Scientist: This site on ribonuclease VapC from an Omnitrophica bacterium mixes greasy side chains with both acidic and basic ones. How does a nanobody cover the nonpolar surface while suiting the charges around it?

The target is: MSAIVIDASVAVKWFLPEIHAEAAGRVLKSRRKLLAPDLIWAEIGNTLWKKNLRREITLKESHEILQDFLRFPLHICSSKALLNTAWSLAIQHNISVYDSLYLALAIGSDCCLITADRKFYESLRGKAIGKKVVWVEDAK

The starting nanobody is: QVQLVESGGGLVQPRGSLRLSCAASGFTEGILWTSWYRQAPGKEREMVSTIRKSLTKGNYSDSVKGRFTISRDNAKNTVYLHMNSLKPEDTAVYYCNAILRFSEPWGQGTQVTVSS

Colleague: We can take that swap by swap, comparing each variant with the template, the best design so far. All structures and binding effects here come from computation rather than measurement. Numbering runs sequentially along each chain, not by an antibody scheme.

Scientist: Is S54R an improvement on the starting design?

Colleague: Yes, a large predicted improvement, and it becomes the template. In CDR2, Ser54 hydrogen-bonds to the target's Asp68. Arginine makes that a salt bridge and lies against Glu64 and Ile65 on the same helix. Those gains apparently outweigh having the target's positive Arg71 nearby.

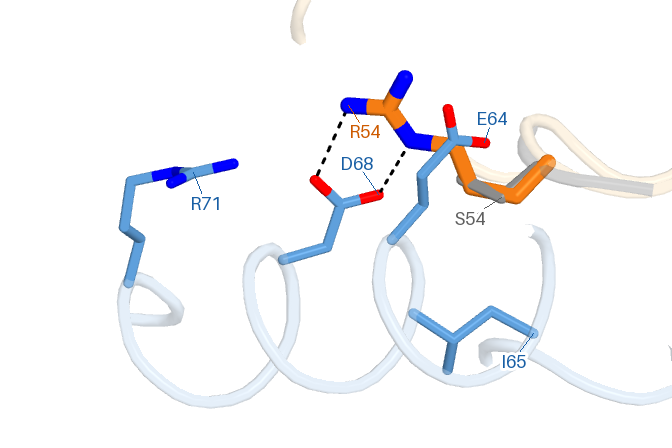
S54R beside the target's Glu64, Ile65, Asp68 and Arg71, with the old side chain gray, the new one orange and target residues blue. In every panel, a dashed line is a polar contact in that particular model; the text goes by what most predictions agree on, which may be fewer bonds.

Scientist: Compare W33R with the template: which binds more tightly?

Colleague: The template is predicted to, so it stays. Trp33 in CDR1 rests on the target's Trp14 and Gly25, whereas arginine finds no lasting partner. The binder's Ile99 picks up contact with target Gly25 and Leu28, but that seems too little to replace the ring.

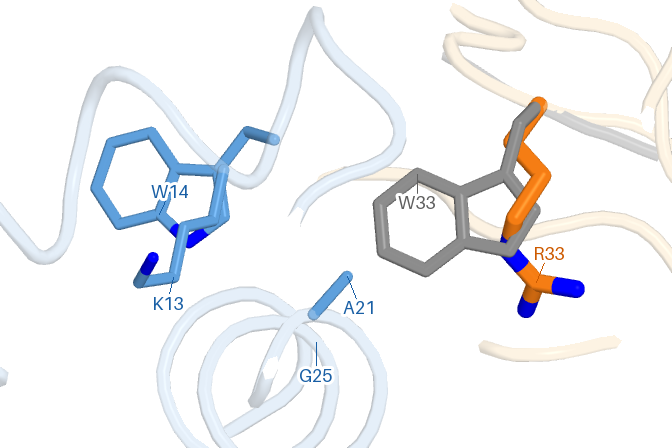
W33R with the target's Lys13, Trp14, Ala21 and Gly25.

Scientist: Should I prioritize R52V?

Colleague: No, predicted binding falls sharply. Arg52 in CDR2 hydrogen-bonds to the target backbone at Lys13, Trp14 and Leu16 while lying along Phe15, Leu16 and Pro17. Valine, probably too short, keeps only Pro17. The binder's Thr56 also loses its backbone hydrogen bond to target Glu61.

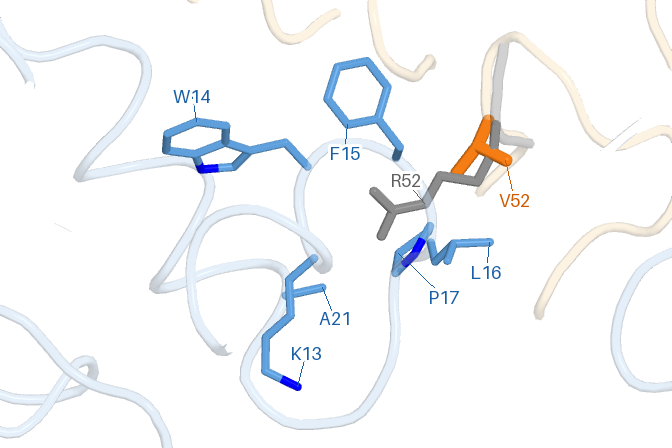
R52V with target residues Lys13 through Pro17 and Ala21.

Scientist: Suppose R52K/L55H/T56S were introduced. What would happen?

Colleague: Binding would likely weaken greatly. All three sit in CDR2. Lys52 still lies along the target's Trp14 through Pro17, but hydrogen-bonds only to the Lys13 backbone. His55 keeps target Pro17 while losing Glu61, and Ser56 gives up threonine's hydrogen bonding to Glu61. Contacts shift in the other loops too, so no single swap can take the blame.

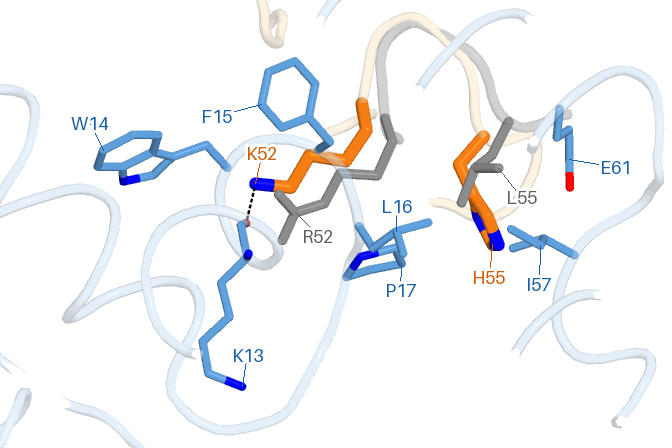
R52K and L55H with the target's Lys13 through Pro17, Ile57 and Glu61.

Scientist: How does binding shift, if at all, with R54K?

Colleague: It shifts downward in the predictions. Lysine touches the same target residues and keeps the Asp68 salt bridge, so the contacts don't explain the drop. Arginine's broad, flat guanidinium group may simply fit better.

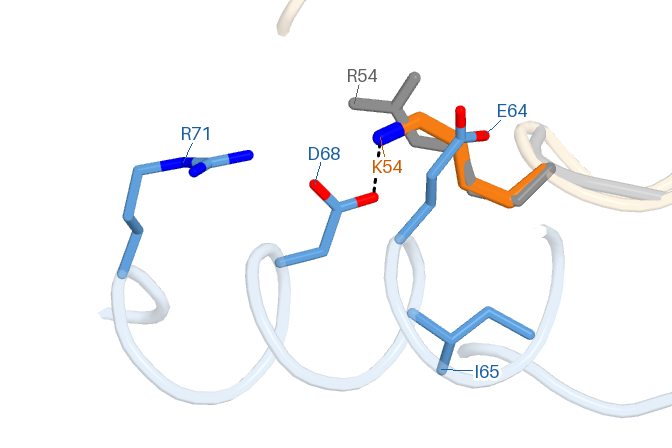
R54K with the target's Glu64, Ile65, Asp68 and Arg71.

Scientist: Does L32F improve on the template?

Colleague: Yes, it is predicted to, and it is carried forward. Leu32 in CDR1 touches the target's Phe15 and Leu28. Phenylalanine keeps both and adds Trp14 and Phe72, suggesting that a ring fills this aromatic patch more completely. The binder's Arg101 also gains contact with target Phe72.

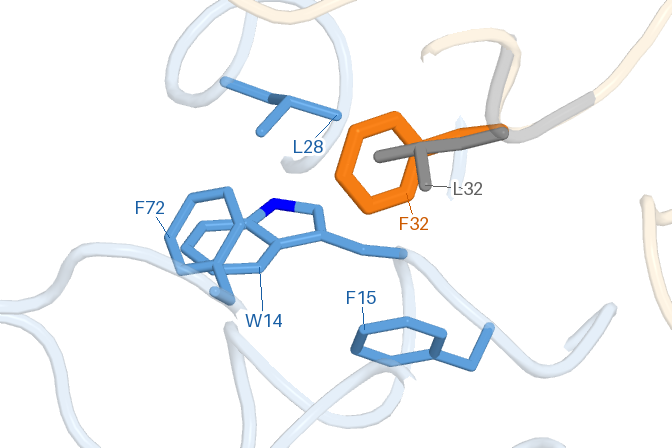
L32F among the target's Trp14, Phe15, Leu28 and Phe72.

Scientist: Which binds more tightly, F102G or the new template?

Colleague: Neither; they look equivalent in the predictions, so Phe102 stays. Its ring, in CDR3, leans on the target's Ser30 and Arg31. Glycine instead makes backbone-to-backbone hydrogen bonds with target Leu28 and Lys29, and the binder's Ser103 adds one to Lys29. These may offset the lost packing.

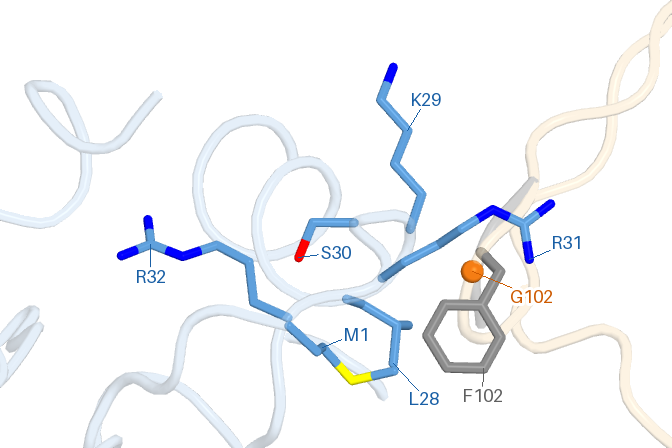
F102G with the target's Met1 and Leu28 through Arg32.

Scientist: Is R52I worth prioritizing?

Colleague: No, expected binding drops steeply. Like valine, isoleucine reaches only the target's Pro17 and loses arginine's hydrogen bonds. The binder's Lys53 also loses its salt bridge to target Asp68. A compact, branched side chain seems unable to span this stretch.

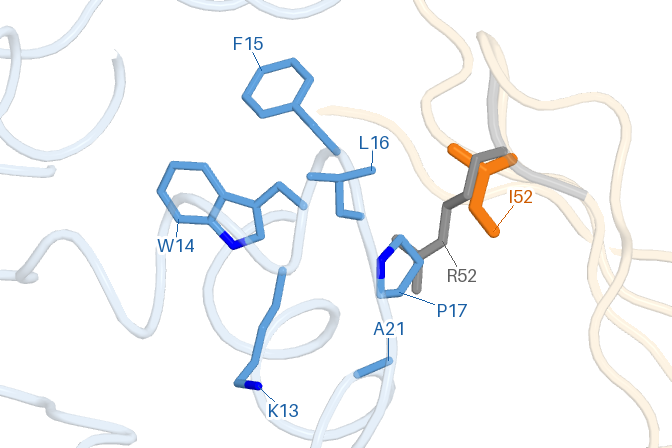
R52I with target residues Lys13 through Pro17 and Ala21.

Scientist: What would happen if R101L were introduced?

Colleague: Binding would probably weaken. Arg101 in CDR3 hydrogen-bonds to the target backbone at Leu28, Ser30 and Arg32, and presses against Leu28, Leu34 and Phe72. Leucine gains Pro73 but loses Leu34 and all those bonds, plausibly leaving backbone carbonyls without a donor.

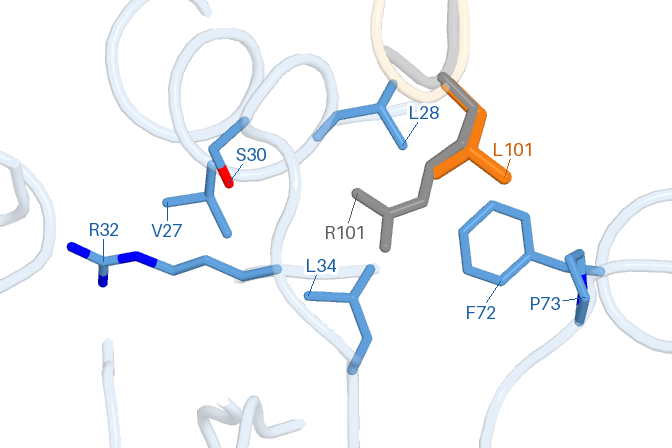
R101L with the target's Leu28, Ser30, Arg32, Leu34, Phe72 and Pro73.

Scientist: Which way, if any, does R101Y move binding?

Colleague: Downward, as modelled. Tyrosine keeps all of arginine's packing partners on the target and adds Pro73, yet its hydroxyl replaces none of the hydrogen bonds, which points to their importance. The backbone bond from binder Thr56 to target Glu61 also disappears.

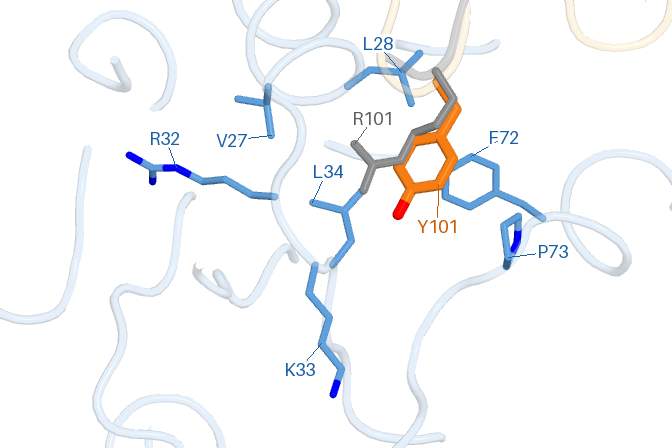
R101Y with the target's Leu28, Arg32, Leu34, Phe72 and Pro73.

Scientist: Is R54S an improvement on the present template?

Colleague: No, it's a predicted step backward. Restoring serine removes the salt bridge to target Asp68 and leaves only glancing contact with that helix. Both reach and charge may matter here.

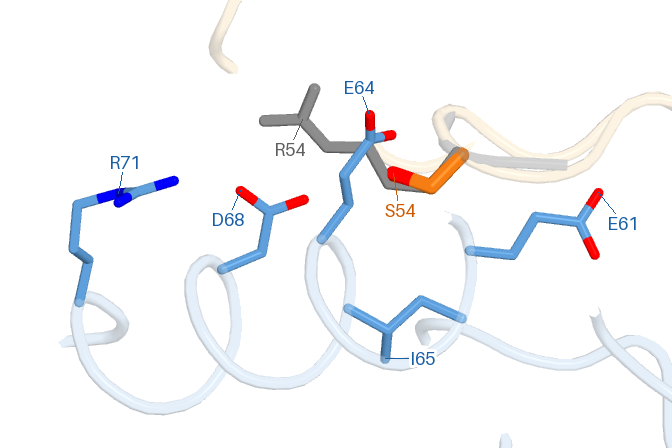
R54S with the target's Glu61, Glu64, Ile65, Asp68 and Arg71.

Scientist: Between E104K and the template, which is tighter?

Colleague: The template, by prediction. Glu104 in CDR3 lies against the target's Lys29 and forms a salt bridge with it. Lysine pairs with target Glu22 instead. The exchange seems unequal, perhaps because the Lys29 packing is lost as well.

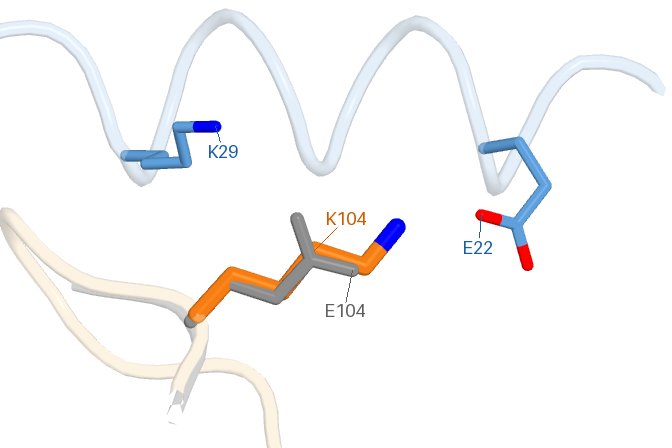
E104K with the target's Glu22 and Lys29.

Scientist: Should R54L be a priority?

Colleague: No, computed binding falls. Leucine still touches the target's Glu64, Ile65 and Asp68 and avoids charge repulsion from Arg71, but it cannot form the salt bridge. Packing alone appears insufficient on this acidic surface.

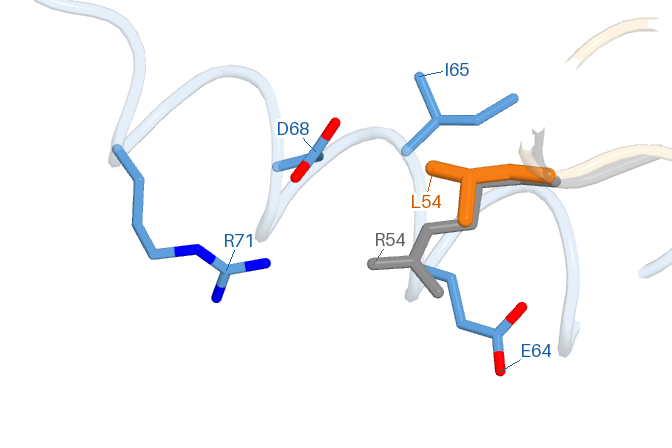
R54L with the target's Glu64, Ile65, Asp68 and Arg71.

Scientist: Suppose W33R/R52Y/I99L were introduced. What then?

Colleague: Binding would likely improve, and this variant becomes the template. Tyr52 gives up arginine's hydrogen bonds but spreads across the target's Trp14, Phe15, Leu16 and Pro17. Arg33 trades tryptophan's packing for a hydrogen bond to the target's Ala21 backbone. In CDR3, Leu99 settles against target Gly25 and Leu28, which isoleucine only grazed. Elsewhere, binder Leu55 gains target Leu16, while binder Lys53 loses its Asp68 salt bridge.

W33R alone was predicted to hurt, so its neighbors may change its role or outweigh its cost. The credit belongs to the set.

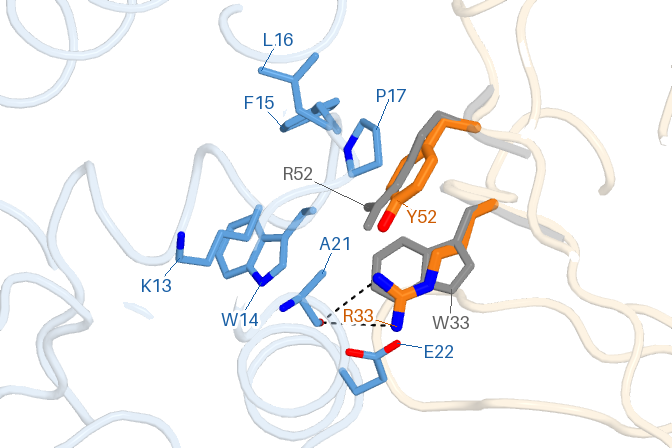
R52Y and W33R with the target's Lys13 through Pro17, Ala21 and Glu22.

Scientist: Does binding shift with R101F?

Colleague: It is predicted to shift downward. Like tyrosine, the ring covers the target's Leu28, Leu34, Phe72 and Pro73, but cannot replace arginine's hydrogen bonds to the backbone.

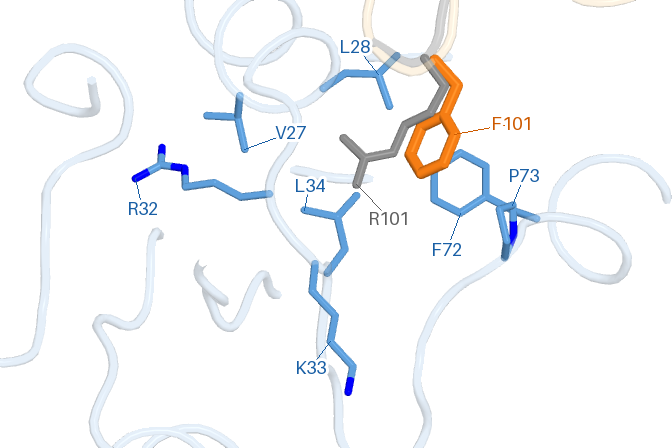
R101F with the target's Leu28, Arg32, Leu34, Phe72 and Pro73.

Scientist: Is R101I better than the template?

Colleague: No, it's modelled as weaker. Isoleucine touches the target's Leu28, Phe72 and Pro73, losing Leu34 and the backbone bonds. A new hydrogen bond from the binder's framework Tyr37 to target Glu22 apparently doesn't compensate.

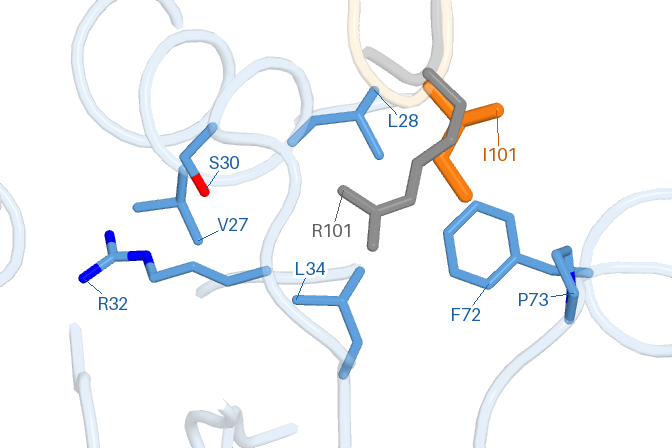
R101I with the target's Leu28, Ser30, Arg32, Leu34, Phe72 and Pro73.

Scientist: Compare L100M with the template: which binds more tightly?

Colleague: They are predicted to be on par, so Leu100 stays. Either side chain at this CDR3 position only brushes the target's Leu28 and Lys29, which probably leaves little to gain or lose.

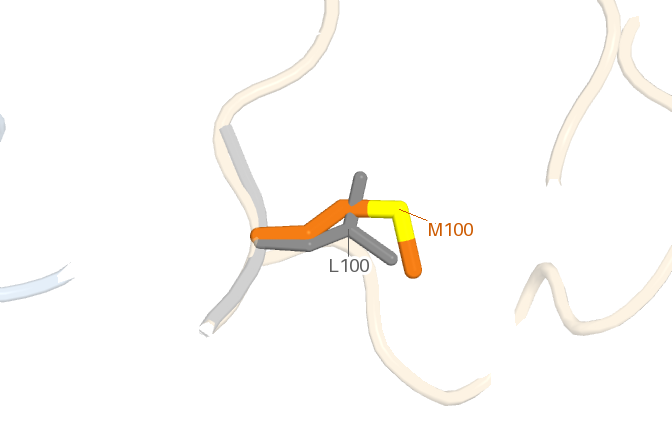
L100M, with no target residue close enough to be drawn.

Scientist: Which design comes out best overall?

Colleague: The one carrying L32F/W33R/R52Y/S54R/I99L. It is predicted to bind far better than the starting design, with a confidently modelled interface.

Its sequence is: QVQLVESGGGLVQPRGSLRLSCAASGFTEGIFRTSWYRQAPGKEREMVSTIYKRLTKGNYSDSVKGRFTISRDNAKNTVYLHMNSLKPEDTAVYYCNALLRFSEPWGQGTQVTVSS

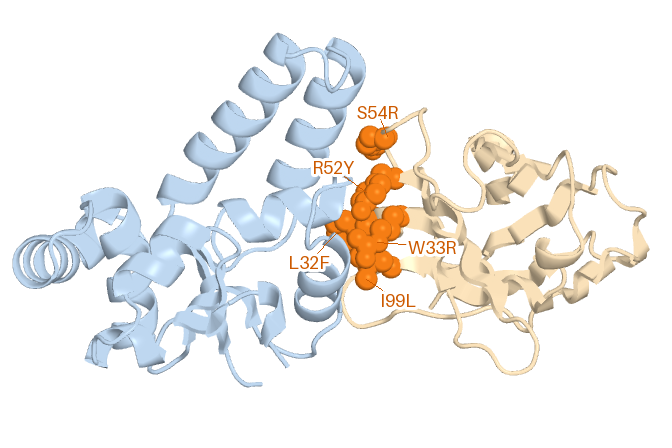
The whole final complex, with the target pale blue, the binder pale orange and side chains that differ from the start as orange spheres.

Scientist: So what does this target want from a binder?

Colleague: The predictions favor arginine at two binder positions: 54, paired with the target's Asp68, and 101, hydrogen-bonded to the target backbone at Leu28, Ser30 and Arg32. They favor phenylalanine at 32 for the target's aromatic patch, and glutamate over lysine at 104, facing target Lys29. Position 52 appears to need a side chain large enough to cover target Phe15 through Pro17. Tyrosine serves there alongside Arg33 and Leu99, a set best kept together. Binder Leu55 and Thr56 stay against target Glu61, though neither was varied alone, while positions 100 and 102 tolerate the swaps tried.

The predictions argue against valine or isoleucine at 52, W33R on its own, and lysine, serine or leucine at 54. They also disfavor trading the hydrogen bonds of Arg101 for aliphatic or aromatic packing.